The target is the putative catalytic core domain-containing protein of the MazG NTP pyrophosphohydrolase family.

Target sequence: MEEINYEKLIGQWHRDRNLIDGSSDKDQYMKLIQEAGELSDSLCKGKDIKDDIGDMMVVLINIMVRNNLTMNECLSVAYNDIKDRKGKMVDGVFVKEGDT

Starting binder: SEEDDRRFKRRLARYLKKVIKKIRKLRREYEALPDDPEYDEEKRKLVVHMRVMYDFVFAVVEINGIDDKEIDRTLKKLEKYISKEERRLARKAQ

Computed backbone of the complex, before any changes:
């Protein structure tokens, strides 16, 4: 089965509405801050957060397209940075291996 | 530019004041609940909610270098209030 490429669809959605050339990185950063505020509110209410997570992803996709980046590129960098980090969550605090 | 940065910070400060209004609404909801053990869990959730949104505003102010005396004054008052209520509820949970 062919999966829907929502990154591509949302990228095109932005282009169709002049949201790539017609907005700035700061405009989208402002939106990202607001979506983070909405996510924090939803988490505290115990609501379904799919819309909040999706709304943040829509903003991130705008920034990526504006900067000629793909999600896979960004995630590859992030994963390579973290893949060898050792540690676990203990009582709500991430404890690196070797720390006391 | 410096002018663009000042405009951005003013817009962000305006947004943060809206979030502060939401925190004040949560405070009113918290204060409206009866002094009755039946509501202790709901009270606890509202205080956590206020703390989470306070921390969000505080972090945004710090990260973006927001210099707004009204926000600073309000955050100091909210922190004192939230901390006081957190301590009060922690004593009840024992």
């Amino acid at each position: 089965m062919e999966e829907i490429n929502y990154e591509k669809l949302i990228g095109q959605w932005h282009r169709d509405r002049n949201l790539i050339d017609g907005s700035s990185d700061k405009d989208q950063y402002m939106k990202l801050i607001q979506e983070a505020g909405e996510l924090s509110d939803s988490l505290c209410k115990g609501k379904d957060i799919k819309d909040d997570i999706g709304d943040m992803m829509v903003v991130l996709i705008n920034i990526m397209v504006r900067n000629n980046l793909t999600m896979n590129e960004c995630l590859s960098v992030a994963y390579n940075d973290i893949k060898d980090r050792k540690g676990k969550m203990v009582d709500g605090v991430f404890v690196k291996e070797g720390d006391t | 530019s410096e002018e663009d940065d000042r405009r951005f910070k003013r817009r962000l400060a305006r947004y943060l004041k809206k979030v502060i209004k939401k925190i004040r609404k949560l405070r009113r909801e918290y204060e409206a609940l009866p002094d009755d053990p039946e509501y202790d869990e709901e009270k606890r959730k509202l205080v956590v909610h206020m703390r989470v949104m306070y921390d969000f505003v505080f972090a945004v102010v710090e990260i973006n270098g927001i210099d707004d005396k009204e926000i600073d004054r309000t955050l100091k008052k909210l922190e004192k209030y939230i901390s006081k209520e957190e301590r009060r509820l922690a004593r009840k949970a024992q």

All structures and binding outcomes here are computed predictions, not experimental measurements.

With Y15R, F56I and V60M in place, the binder is predicted to fall far short of the starting design. Originally, binder residues Tyr15, Phe56 and Val60 all rest against the target's Ile33, with Tyr15 also reaching Gln34 and Phe56 covering Ala36 and Gly37. The variant has no reliable modelled placement. Disturbing the cover around Ile33 is a plausible cause, but no single substitution can be blamed. The starting design remains the current lead.

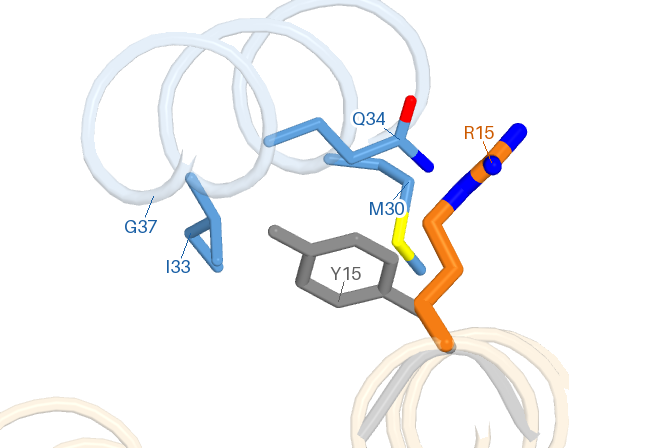
Y15R laid onto the earlier pose, with the old side chain gray, the new one orange, and target Met30, Ile33, Gln34 and Gly37 blue. Throughout, dashed lines are the polar contacts of just the one model drawn; the text counts only contacts that most of the models share.

Next is F8Y, which is predicted to bind more weakly than the current lead. Phe8, on the binder's first helix, lies against target Lys26, Tyr29 and Met30. The added hydroxyl may be awkward to bury there, although the variant's pose is too uncertain to tell.

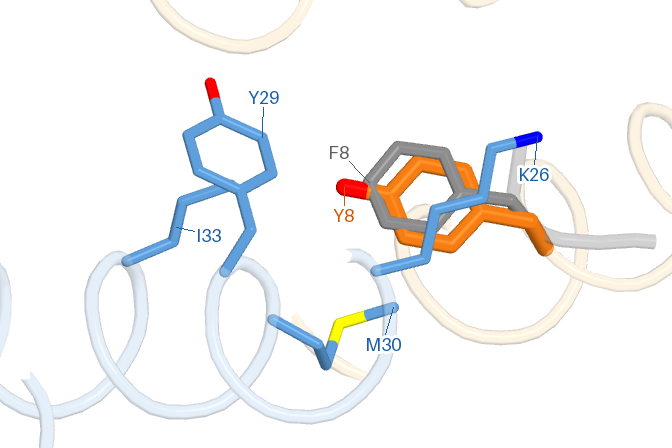
F8Y beside target Lys26, Tyr29, Met30 and Ile33.

The V52Y design's computed binding is far below the current lead's. Val52, on the binder's second helix, makes a compact nonpolar contact with target Cys44. With tyrosine, no dependable pose emerges, perhaps because the ring needs more room than this spot offers.

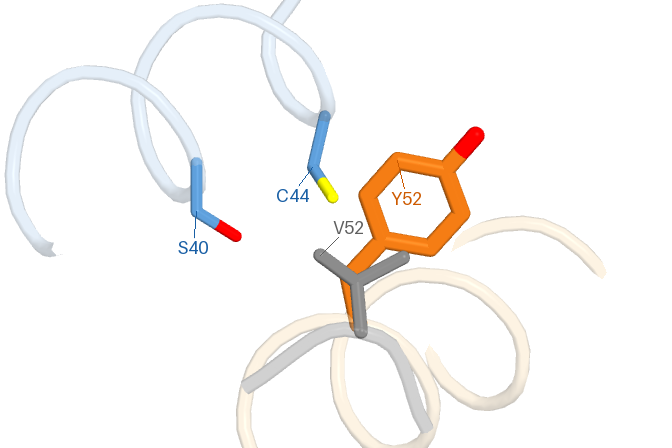
V52Y near target Ser40 and Cys44.

I63L yields a binder predicted to be about equivalent to the current lead. Binder Ile63 only grazes target Tyr29, and leucine makes no lasting contact, so there seems to be little at stake. Binder Met53 gains contact with target Ser40 without evident benefit, and the substitution is not kept.

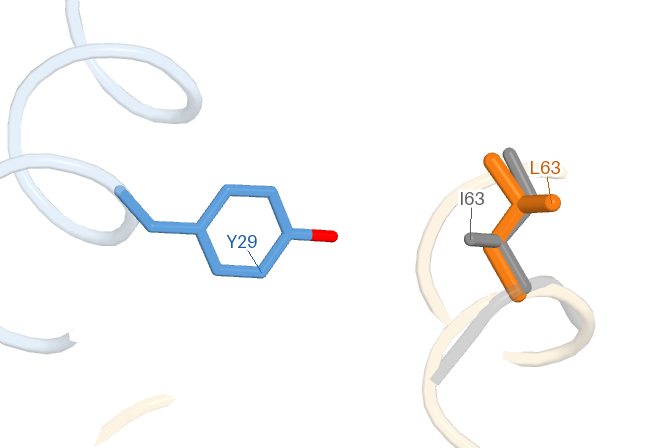
I63L next to target Tyr29.

M53K is a predicted improvement. Methionine at this second-helix position simply leans against target Asp41. Lysine keeps that contact, adds a salt bridge to the same aspartate, and hydrogen-bonds to target Ser40 and the backbone of Gly37. The likely advantage is that a similarly long chain now ends in a positive group suited to this acidic, polar patch. This design becomes the current lead.

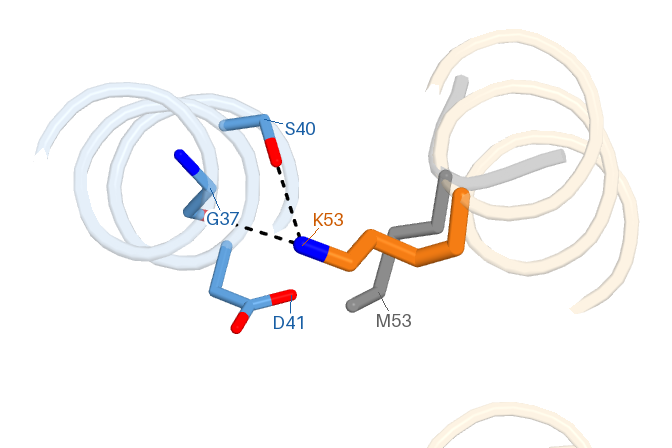
M53K with target Gly37, Ser40 and Asp41.

With K53L, E62K and T74D, the binder is expected to underperform the current lead. Leucine still touches target Asp41 but cannot supply lysine's salt bridge or hydrogen bonds. Binder positions 62 and 74 have no persistent target contact before or after, making K53L the main suspect, though this design does not isolate it.

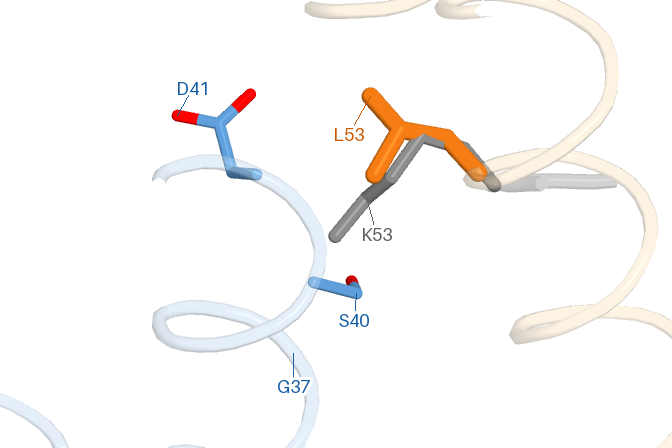
K53L facing target Gly37, Ser40 and Asp41.

V60P comes next and is predicted to bind far more weakly than the current lead. Binder Val60 sits against target Ile33, while the proline variant cannot be placed with confidence. Proline lacks the backbone NH that helical hydrogen bonding needs, so it probably distorts the second helix.

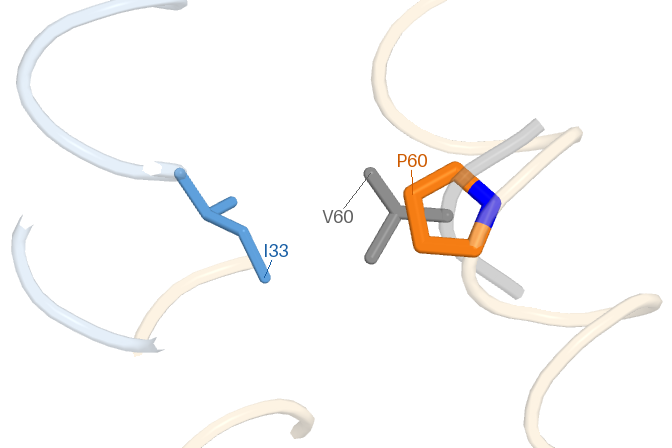
V60P beside target Ile33.

The design with F8N, Y15L and F56Y trails the current lead in modelled binding. Binder Asn8 keeps target Lys26 but loses Tyr29 and Met30, and Leu15 keeps target Gln34 but loses Ile33. Binder Tyr56 gains a hydrogen bond to the Ile33 backbone while giving up target Ala36. The lost aromatic coverage on the first helix may outweigh anything that bond provides.

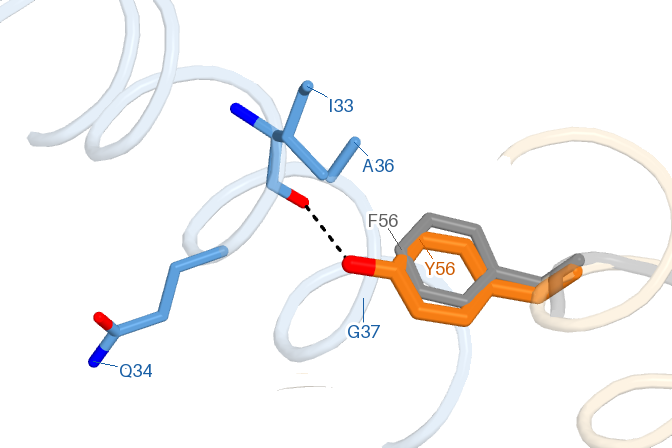
F56Y among target Ile33, Gln34, Ala36 and Gly37.

Applying R7E, R11K and L12I gives predicted binding on a par with the current lead. Binder Arg11's salt bridge to target Asp27 and its contact with Met30 fade to glancing touches with lysine. Binder Ile12 holds target Ile33 but lets go of Met30, which binder Tyr15 picks up, possibly compensating. Position 7 stays out of steady contact. None of these substitutions is carried forward.

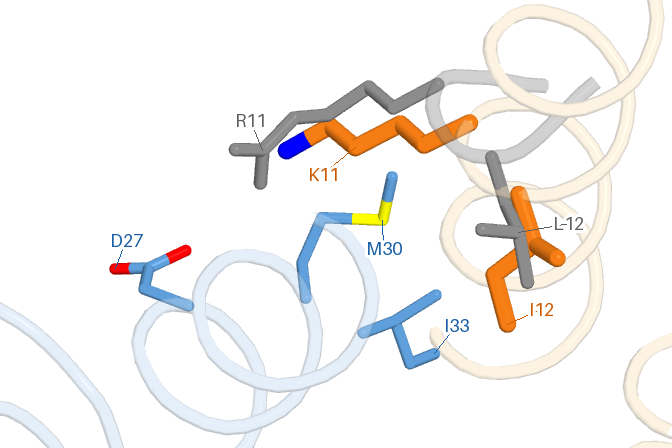
L12I and R11K with target Asp27, Met30 and Ile33.

F8A, K22H and F56N together are a large predicted impairment, and leave no trustworthy pose. The binder loses the ring lying against target Lys26, Tyr29 and Met30, as well as the one over Ile33, Ala36 and Gly37. Replacing binder Lys22 might ease repulsion from nearby target Lys45, but the loss of nonpolar surface presumably dominates.

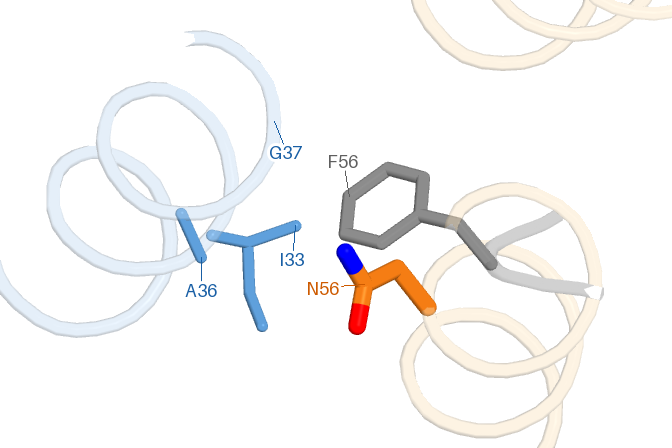
F56N near target Ile33, Ala36 and Gly37.

With F56D alone, the binder is predicted to roughly match the current lead. Aspartate trades the ring's contacts with target Ile33, Ala36 and Gly37 for a hydrogen bond to Ser40, and binder Asn64 loses its hydrogen bond to target Tyr29. The contacts do not explain why this costs so little. Phe56 stays.

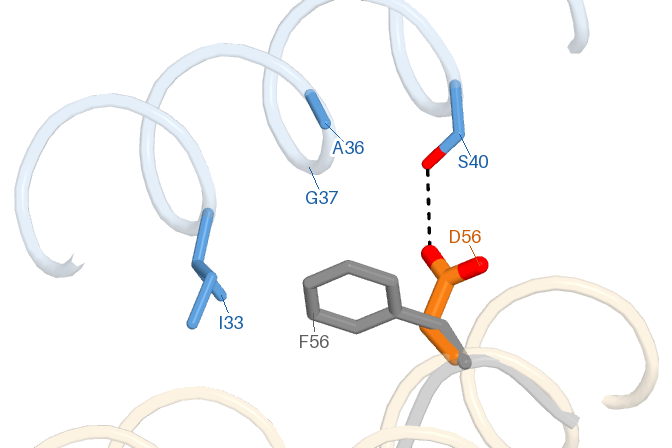
F56D with target Ile33, Ala36, Gly37 and Ser40.

The next design combines V52S, K53M and I63V, and is computed to bind much more weakly than the current lead. Binder Ser52 exchanges contact with target Cys44 for a hydrogen bond to Ser40. Met53 still meets target Asp41 but forfeits lysine's polar interactions, while Val63 brushes target Tyr29 as isoleucine does. The damage probably comes from positions 52 and 53.

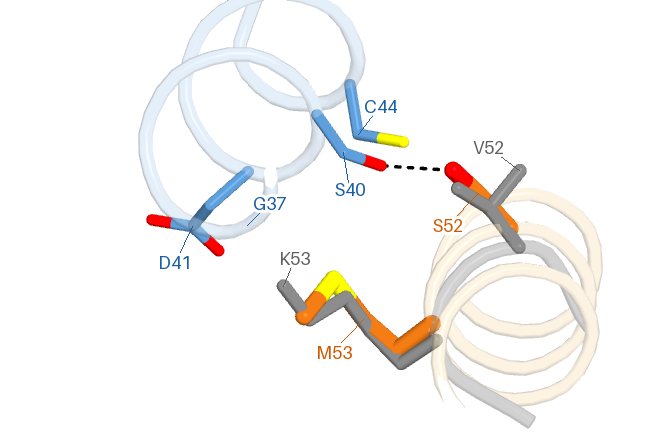
K53M and V52S alongside target Gly37, Ser40, Asp41 and Cys44.

The Y15R design's predicted binding falls far behind the current lead's. Binder Tyr15 lies against target Ile33 and Gln34, whereas arginine contacts Met30 and hydrogen-bonds to Gln34. A flexible, charged chain seems a poor replacement for the ring, even with a new hydrogen bond. This substitution could also account for much of the first design's loss.

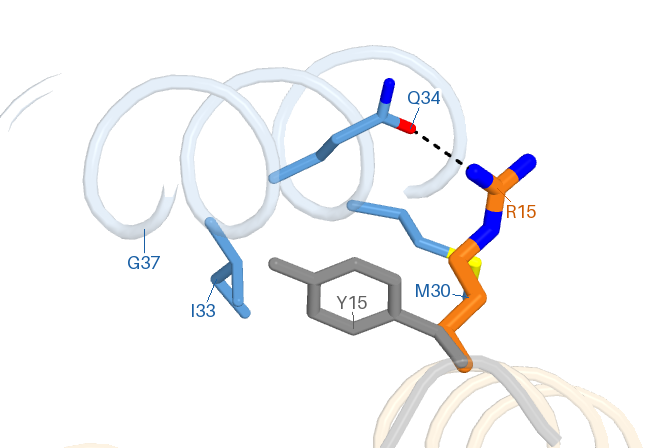
Y15R beside target Met30, Ile33, Gln34 and Gly37.

L12M, K25A and F56Y, applied together, yield a binder predicted to be tighter. Binder Tyr56 preserves phenylalanine's contacts with target Ile33, Ala36 and Gly37 and adds a hydrogen bond to the Ile33 backbone. Met12 touches target Met30 and Ile33 just as leucine does, binder Tyr15 gains Met30, and position 25 has no stable contact either way. The new bond is an appealing explanation, but the credit belongs to the set. All three join M53K in the current lead.

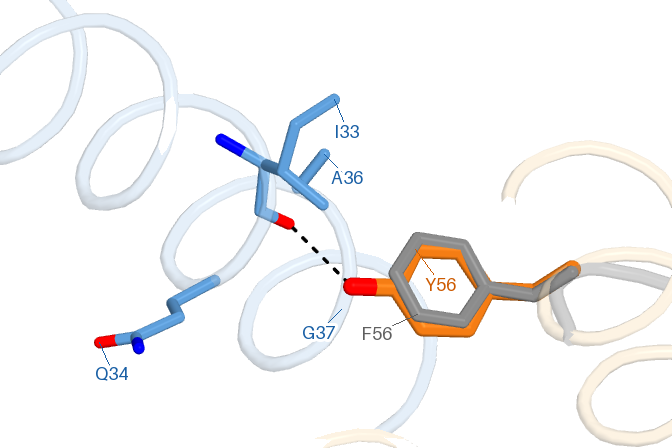
F56Y against target Ile33, Gln34, Ala36 and Gly37.

With R11N, M12L and Y56W in place, the binder is predicted to do far worse than the current lead. Binder Asn11 loses the salt bridge to target Asp27 and only skims Met30, while Leu12 keeps methionine's partners. Trp56 stays on target Ile33 and Gly37 but loses Ala36 and the backbone hydrogen bond. Since an earlier design tolerates losing that salt bridge, tryptophan's bulk may matter more, though the effects cannot be separated.

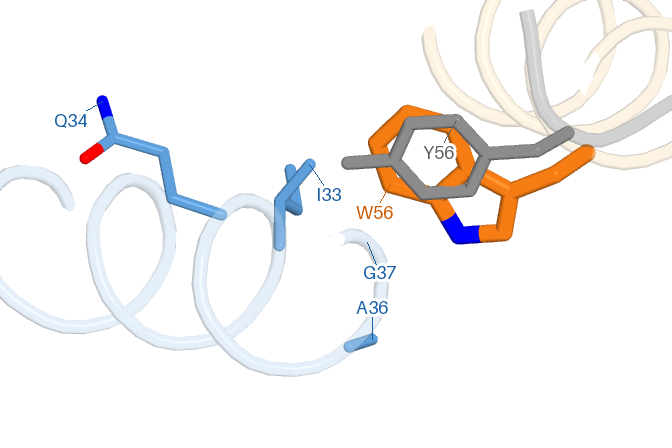
Y56W with target Ile33, Gln34, Ala36 and Gly37.

Next come Y15K, K22N and K53Y, giving much weaker expected binding than the current lead. The binder gives up Tyr15's ring against target Met30 and Gln34, Lys22's faint touch on Asp41, and Lys53's bonds to Gly37, Ser40 and Asp41. The new pose is unresolved, but earlier results point toward positions 15 and 53.

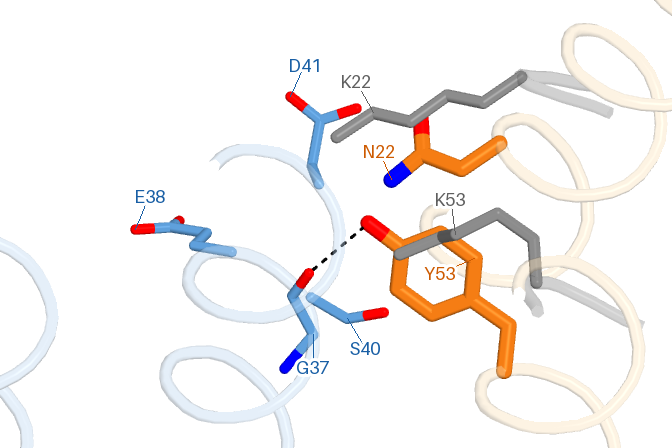
K53Y and K22N near target Gly37, Glu38, Ser40 and Asp41.

The K53L design underperforms the current lead in predicted binding. Leucine hardly reaches target Ser40 and Asp41, and the salt bridge and hydrogen bonds disappear. With nothing else changed, this supports the idea that the patch rewards lysine's charged tip over a nonpolar side chain.

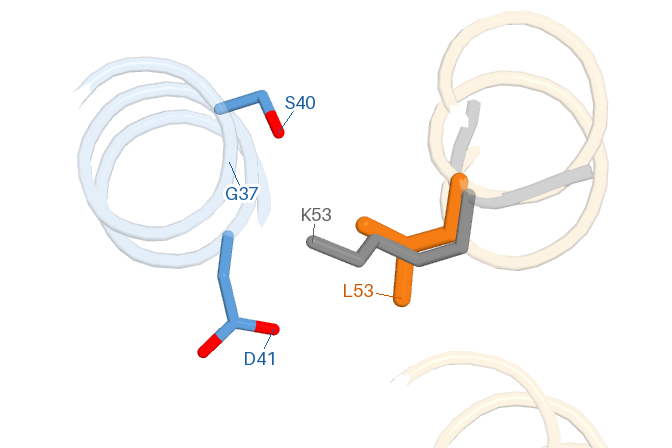
K53L beside target Gly37, Ser40 and Asp41.

F8W, applied to the current lead, yields tighter predicted binding. Tryptophan retains the contacts with target Lys26, Tyr29 and Met30 and adds a hydrogen bond to the Lys26 backbone, although binder Tyr15 slips off Met30. Given the result with F8Y, geometry probably matters: the indole NH may sit where it can find a partner, while tyrosine's hydroxyl may not. The substitution is kept.

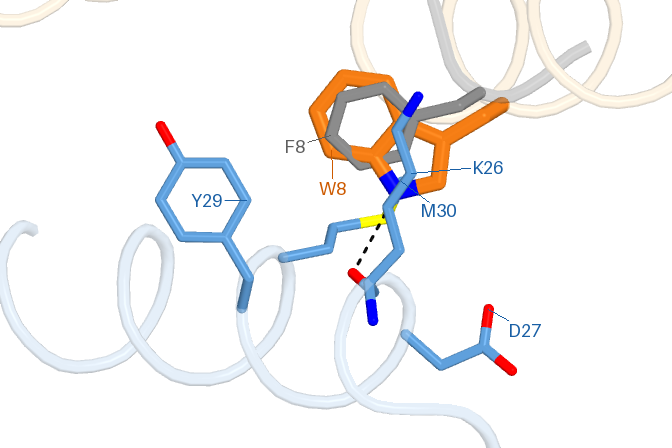
F8W with target Lys26, Asp27, Tyr29 and Met30.

The best design overall carries F8W, L12M, K25A, M53K and F56Y. It has a confidently modelled interface and is predicted to bind far better than the starting binder.

Final binder: SEEDDRRWKRRMARYLKKVIKKIRALRREYEALPDDPEYDEEKRKLVVHMRVKYDYVFAVVEINGIDDKEIDRTLKKLEKYISKEERRLARKAQ

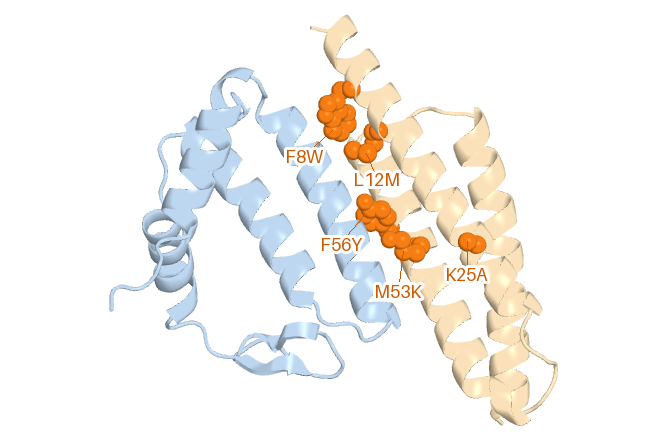
The whole final complex, with the target pale blue, the binder pale orange, and side chains that differ from the start as orange spheres.

The predictions favor a binder that covers the target's Tyr29, Met30 and Ile33 with aromatic and nonpolar side chains and meets Asp41 with a positive charge. The clearest evidence is for tryptophan at binder position 8, tyrosine at 15 against target Gln34, and lysine at 53. Tyrosine at 56 and methionine at 12 are favored as part of a group, although aspartate can stand in for phenylalanine at 56. Valines at 52 and 60 suit target Cys44 and Ile33, respectively. Around this core, binder Asp5, Arg11 and Lys22 form salt bridges with target Lys26, Asp27 and Asp41, and binder His49 and Asn64 hydrogen-bond to target Asp41 and Tyr29, though none of these is tested alone.

The predictions disfavor tyrosine at 8 or 52, arginine at 15, nonpolar residues at 53, proline at 60, and stripping several interface rings at once. New hydrogen bonds look most useful when the side chain also keeps its existing packing.